# Side-chain replacements in a minibinder against a Hymenobacter STAS/SEC14 domain-containing protein

The target is a STAS/SEC14 domain-containing protein from Hymenobacter.

Target sequence: MLTYSFTHPDGREYCRAEYNETDHWLQATWKGVVTTPDGQHGAAAMVQQLHLSQVPYLLNDNSQVLGPWFDSVDWLQRIWAPQTERLGLRYVAHVLQPHTEDDLGLLLQHNPFAGKFELQFFSTLADAAMWLRDCQRLDAQRGLQAPPPRATTA

Starting binder: MKLSKEEREKLEETISELEDKLNRQLKFRDFLKEKVEEAYEKLLNSSDPEEAAREYKEAYLRLAIIEQQVKQYEKELEEAKKLR

All structures and binding outcomes here are computed predictions, not measurements.

## Phe28 to His, Lys57 to Asn, Ile66 to Gln and Gln69 to Phe

These replacements lower predicted affinity relative to the parent, meaning the best design so far, here the starting binder. The variant cannot be placed reliably on the target. In the parent, Phe28 rests against target Gln120 and Phe122, and Gln69 hydrogen-bonds to target Gln120; disturbing either may contribute.

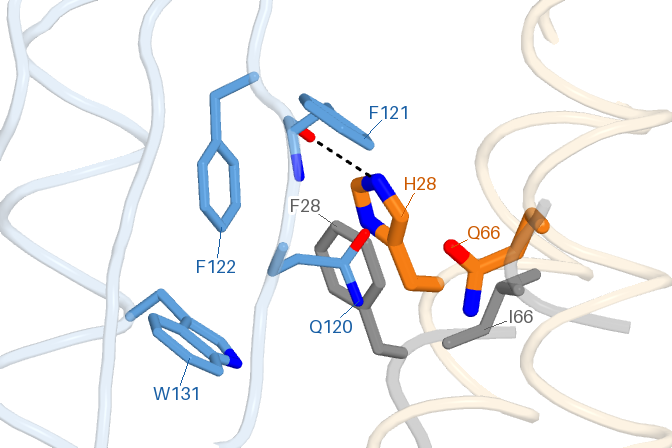
Phe28 to His and Ile66 to Gln near target Gln120 and Phe122, with old side chains gray, new ones orange and target residues blue. Dashes in these pictures mark polar contacts in a single prediction; the text goes by what most predictions agree on, which may be fewer bonds.

## Leu32 to His and Ile66 to Ser

What this pair produces is weaker predicted binding, with no dependable bound structure. Binder Leu32 has no stable contact and Ile66 only grazes target Gln120, so the contacts do not explain the loss.

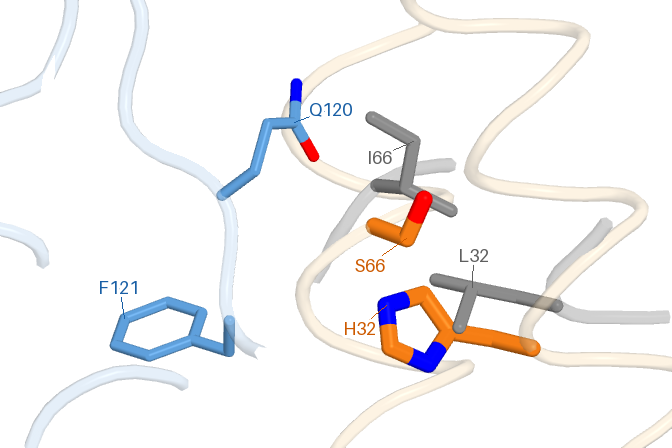
Leu32 to His and Ile66 to Ser near target Gln120 and Phe121.

## Glu34 to Lys, Ala53 to Gly, Gln69 to Lys and Gln72 to Glu

Introduced together, these replacements compromise predicted affinity and leave the binding geometry uncertain. Of the original residues, only Gln69 steadily touches the target. Its hydrogen bond may be missed, and glycine may destabilize the binder's second helix.

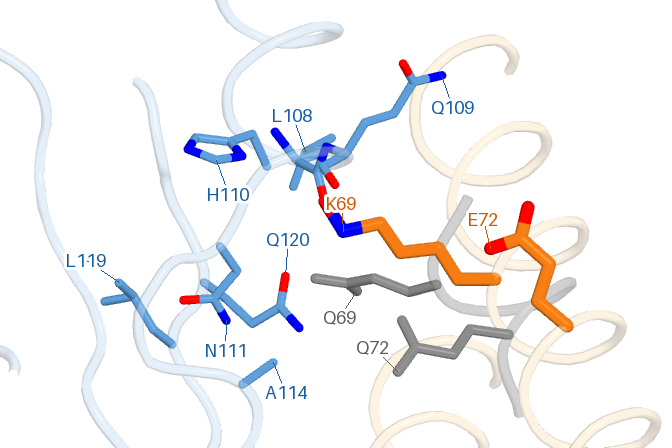
Gln69 to Lys and Gln72 to Glu near target Asn111, Leu119 and Gln120.

## Gln25 to Glu and Leu32 to His

Should the binder carry this pair, its affinity is expected to fall. Binder Gln25 hydrogen-bonds to target Glu118 and Gln120. A glutamate might repel the former, but the modelled complex is too uncertain to tell.

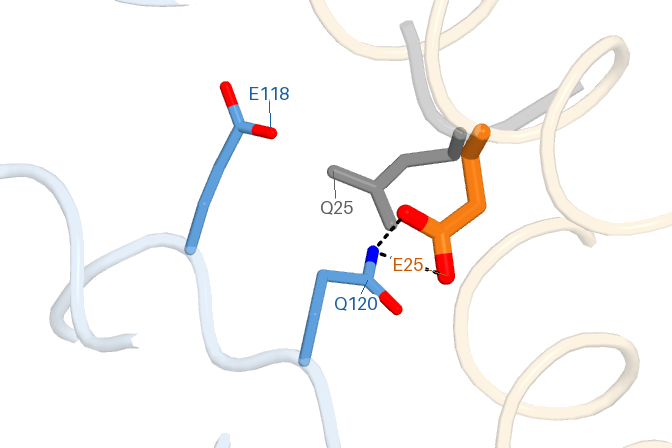
Gln25 to Glu near target Glu118 and Gln120.

## Phe28 to Tyr and Leu32 to His

Here is what this pair does: it greatly raises predicted affinity, and the variant becomes the parent. In the binder's first helix, Phe28 lies against target Gln120 and Phe122. Tyr28 keeps the Phe122 contact, reaches target Met130 and Trp131, and hydrogen-bonds to target Asp134. One turn along, His32 hydrogen-bonds to target Gln120 and meets Phe122, where leucine makes no lasting contact.

Both new side chains combine a ring with a polar group, which plausibly suits this mixed aromatic and polar surface. Neither earns sole credit, and His32 also occurs in two earlier, weaker variants, so context seems to matter.

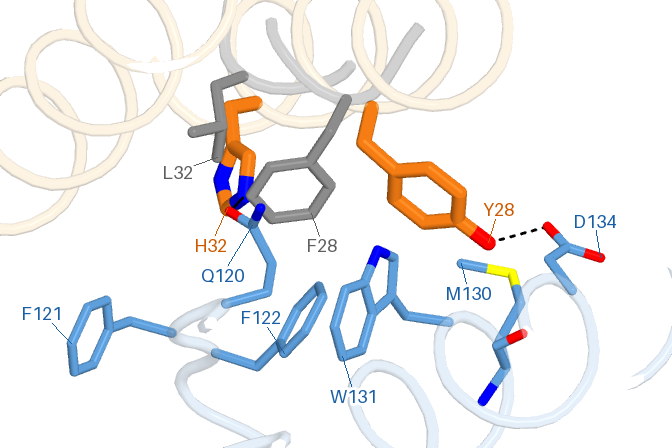
Phe28 to Tyr and Leu32 to His near target Gln120, Phe122, Trp131 and Asp134.

## Glu51 to His

What this replacement produces is essentially unaltered predicted binding, and it is not kept. Either side chain only brushes target His99, suggesting a peripheral position.

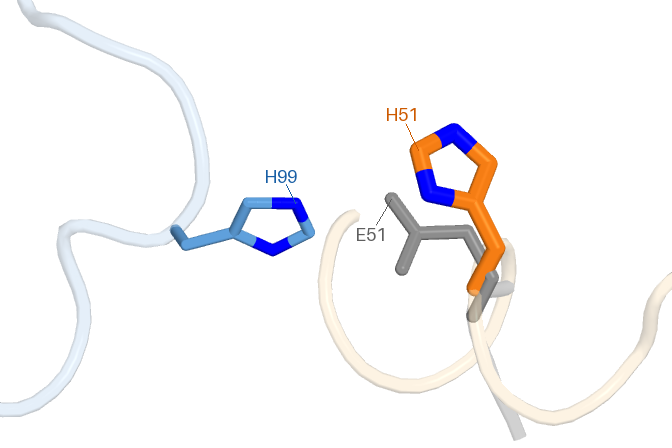
Glu51 to His near target His99.

## Tyr28 to Arg, Phe31 to Lys, Ile66 to Ser and Gln69 to Leu

Introduced into the parent, this set severely compromises predicted affinity, and the binder shifts position. Arg28 lacks the tyrosine's contacts with target Met130, Trp131 and Asp134, while Lys31 gives up the phenylalanine's packing against target Phe122, Asp127 and Met130. Losing both rings is a likely cause, although Leu69 also forfeits a hydrogen bond to the backbone of target Leu119.

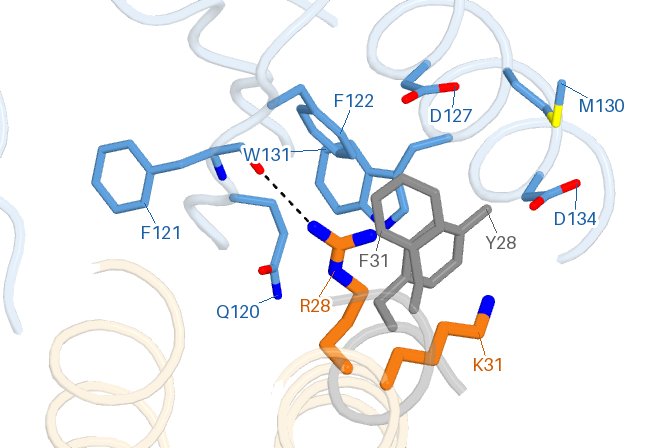
Tyr28 to Arg and Phe31 to Lys near target Phe122, Met130 and Asp134.

## Asp20 to Gln and Lys27 to Ser

Should the binder carry these replacements, its predicted affinity falls sharply. In the parent, Asp20 forms a salt bridge with target Arg142, and Lys27 another with target Asp134. The neutral replacements form neither and the binder moves, suggesting that these charge pairs help align the first helix.

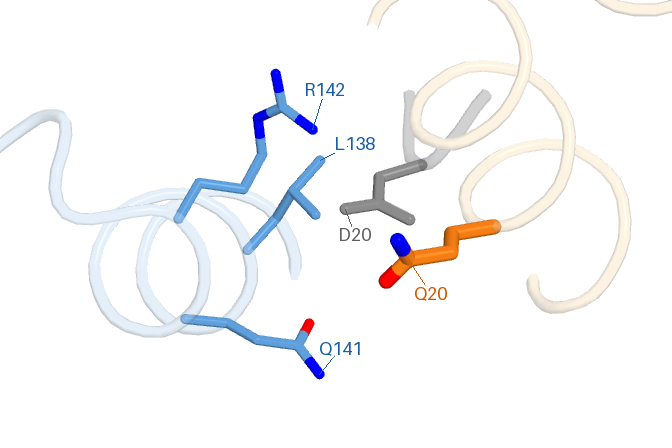
Asp20 to Gln near target Leu138, Gln141 and Arg142.

## Ser16 to Tyr and Glu17 to Tyr

This pair greatly lowers predicted affinity, and no reliable complex emerges. Binder Ser16 hydrogen-bonds to target Arg142, which Glu17 only skims. Two bulky rings may break that bond or crowd the site.

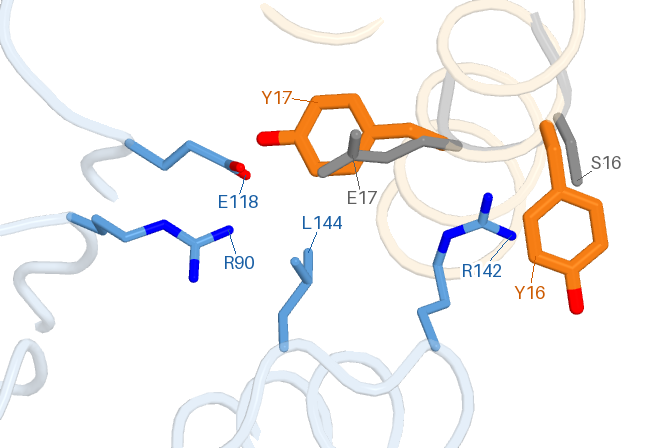
Ser16 to Tyr and Glu17 to Tyr, superimposed on the parent's pose, near target Arg90, Arg142 and Leu144.

## Arg62 to Val

What this replacement produces is tighter predicted binding, and the variant becomes the parent. In the binder's second helix, Arg62 lies against target Leu104, Phe121 and Phe122; valine keeps the Leu104 and Phe121 contacts. A compact nonpolar group probably suits this hydrophobic patch better than a long, charged one. Nearby, binder His32 gains a hydrogen bond to the backbone of target Phe121, and binder Ile65 settles against target Leu104.

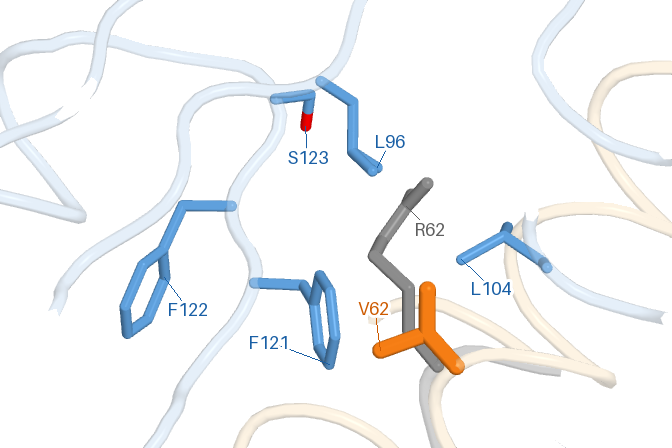
Arg62 to Val near target Leu104, Phe121 and Phe122.

## Glu13 to Phe and Glu58 to Ile

Introduced together, these replacements roughly conserve predicted affinity, and the parent stands. Phe13 loses the glutamate's salt bridge with target Arg142. Ile58 still touches target Thr100 and Glu101, giving up hydrogen bonds to the target backbone but removing a negative charge beside Glu101. Gains and losses may cancel.

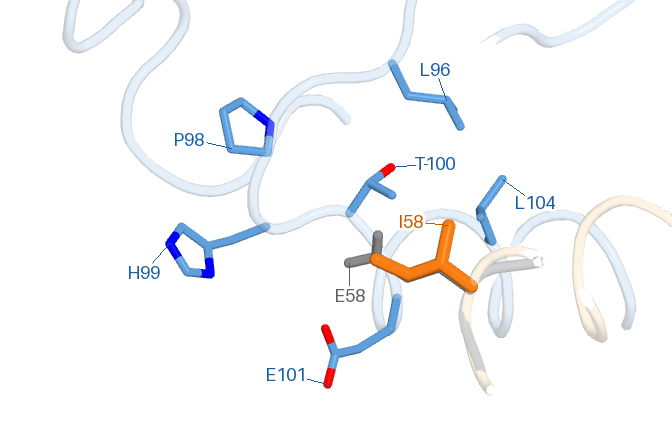
Glu58 to Ile near target His99, Thr100 and Glu101.

## Val62 to Met and Ile65 to Arg

Should the binder carry this pair, its affinity is expected to drop steeply, with no trustworthy placement on the target. Binder Ile65 sits among target Leu104, Leu107, Leu108 and Phe121, where burying a charge is probably costly. The effect of Met62 cannot be separated out.

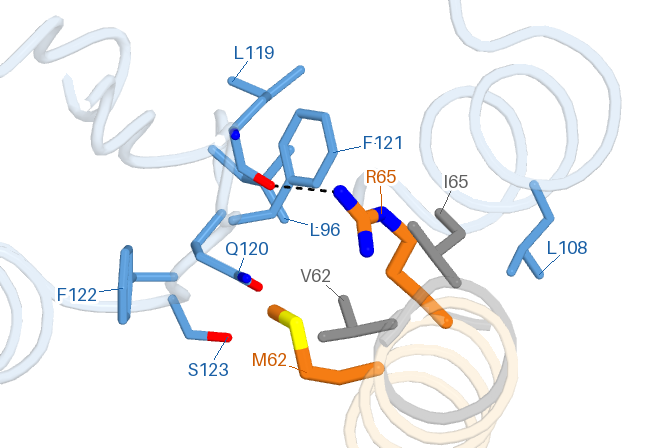
Val62 to Met and Ile65 to Arg near target Leu96, Leu108 and Phe121.

## Glu17 to Arg, Arg24 to Lys, Tyr28 to Ala and Arg54 to Ile

Here is what this set does: it lowers predicted affinity by a wide margin. The new contacts are uncertain, but alanine cannot reproduce the packing or hydrogen bond of Tyr28, nor isoleucine the salt bridge from Arg54 to target Glu101. Either loss could contribute.

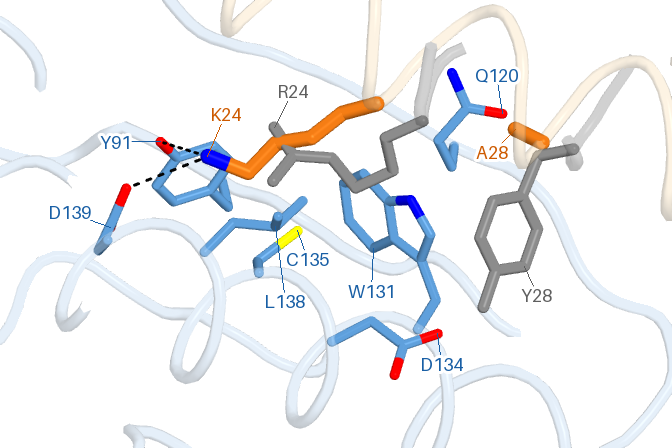
Arg24 to Lys and Tyr28 to Ala near target Trp131, Asp134 and Cys135.

## Asp20 to Asn, Lys27 to Val, Tyr28 to Glu and Glu58 to Val

What these replacements produce is much weaker predicted binding. The salt bridges from binder positions 20 and 27 vanish again. Glu28 hydrogen-bonds to target Trp131 but loses the tyrosine's contacts with target Phe122, Met130 and Asp134, and its charge may be unwelcome near that aspartate.

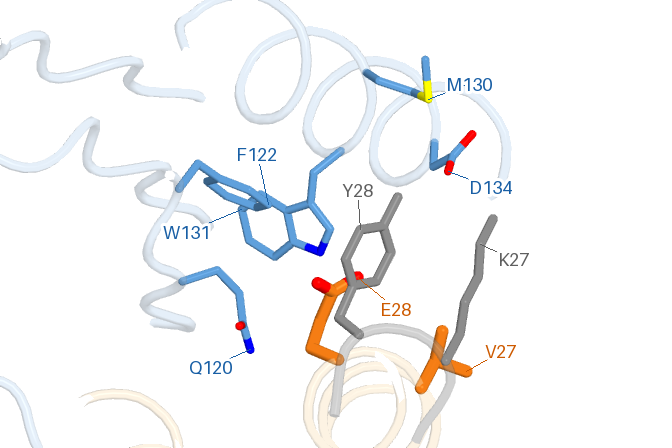
Tyr28 to Glu and Lys27 to Val near target Phe122, Trp131 and Asp134.

## Glu13 to Phe, Glu17 to Leu, Gln25 to Glu and Glu58 to Ile

Introduced into the parent, this set improves predicted affinity, and all four replacements are carried forward. Phe13 and Leu17 both reach target Leu144, forming a small hydrophobic cluster, and Leu17 retains the glutamate's contact with target Arg142. Binder position 25 switches its hydrogen bond from target Glu118 to Gln120, while Ile58 rests against target Thr100 and Glu101.

Because Phe13 and Ile58 together are about neutral, the gain presumably involves Leu17 or Glu25, perhaps in cooperation with them. Glu25 also appears in an earlier, weaker variant, so it cannot be assumed helpful alone.

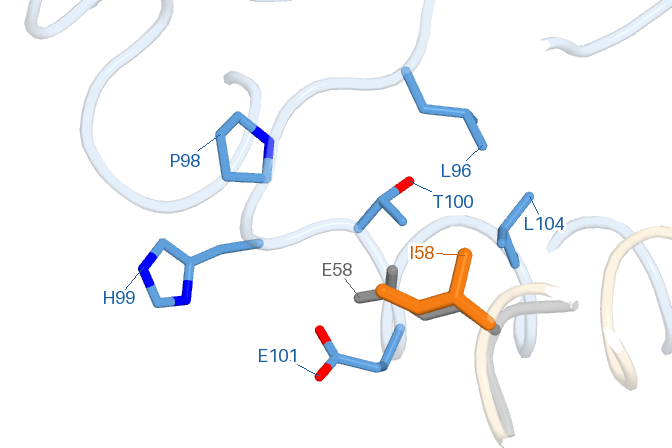
Glu58 to Ile near target Pro98, Thr100 and Glu101.

## Ala64 to Lys and Gln72 to Glu

Should the binder carry this pair, its predicted affinity holds about steady, and the parent is retained. Lys64 touches target Leu108 as alanine does, and Glu72 scarcely reaches target Ala114, so both positions appear tolerant of these changes.

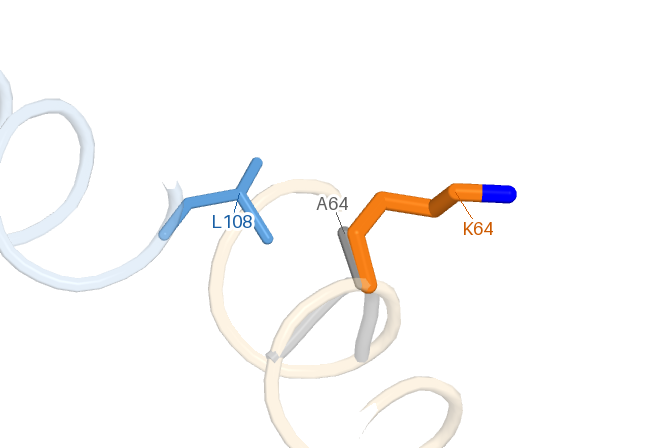
Ala64 to Lys near target Leu108.

## Tyr28 to Lys

This replacement greatly lowers predicted affinity. Lys28 forms a salt bridge with target Glu118 and touches Gln120, but abandons target Phe122, Met130, Trp131 and Asp134. As the only change, it isolates position 28: a new charge pair apparently cannot repay the loss of the ring and its hydroxyl.

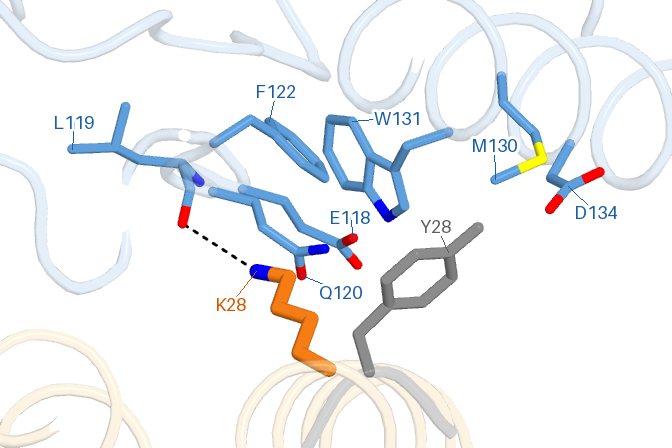
Tyr28 to Lys near target Glu118, Phe122, Trp131 and Asp134.

## The resulting design and the target's preferences

The best design, predicted to bind far better than the start, combines Glu13 to Phe, Glu17 to Leu, Gln25 to Glu, Phe28 to Tyr, Leu32 to His, Glu58 to Ile and Arg62 to Val.

Final binder: MKLSKEEREKLEFTISLLEDKLNRELKYRDFHKEKVEEAYEKLLNSSDPEEAAREYKIAYLVLAIIEQQVKQYEKELEEAKKLR

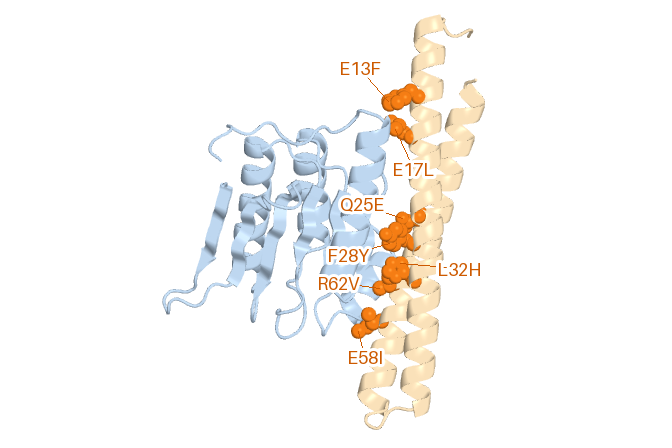
The final complex, with the target pale blue, the binder pale orange and side chains that differ from the start as orange spheres.

On the binder's first helix, the predictions favor rings at Tyr28, Phe31 and His32, gathered around target Phe122, with hydrogen bonds to target Asp134 and Gln120. Tyr28 has the most direct support. Complementary charges accompany the rings: binder Asp20, Arg24, Lys27 and Lys35 pair with target Arg142, Glu118, Asp134 and Asp127, respectively. Earlier in that helix, the favored design keeps a small, polar Ser16 and places nonpolar residues 13 and 17 against target Leu144.

On the second helix, the predictions favor aliphatic side chains at 61, 62 and 65, facing the patch formed by target Leu104, Leu108 and Phe121. Binder Arg54 pairs with target Glu101, and binder Gln68 and Gln69 hydrogen-bond to the target backbone.

The predictions disfavor lysine at binder position 28 and arginine at 62. Less directly, since the evidence comes from combined replacements, they argue against other nonaromatic residues at 28, a positive charge at 31 or 65, neutralizing both 20 and 27, and paired bulky rings at 16 and 17.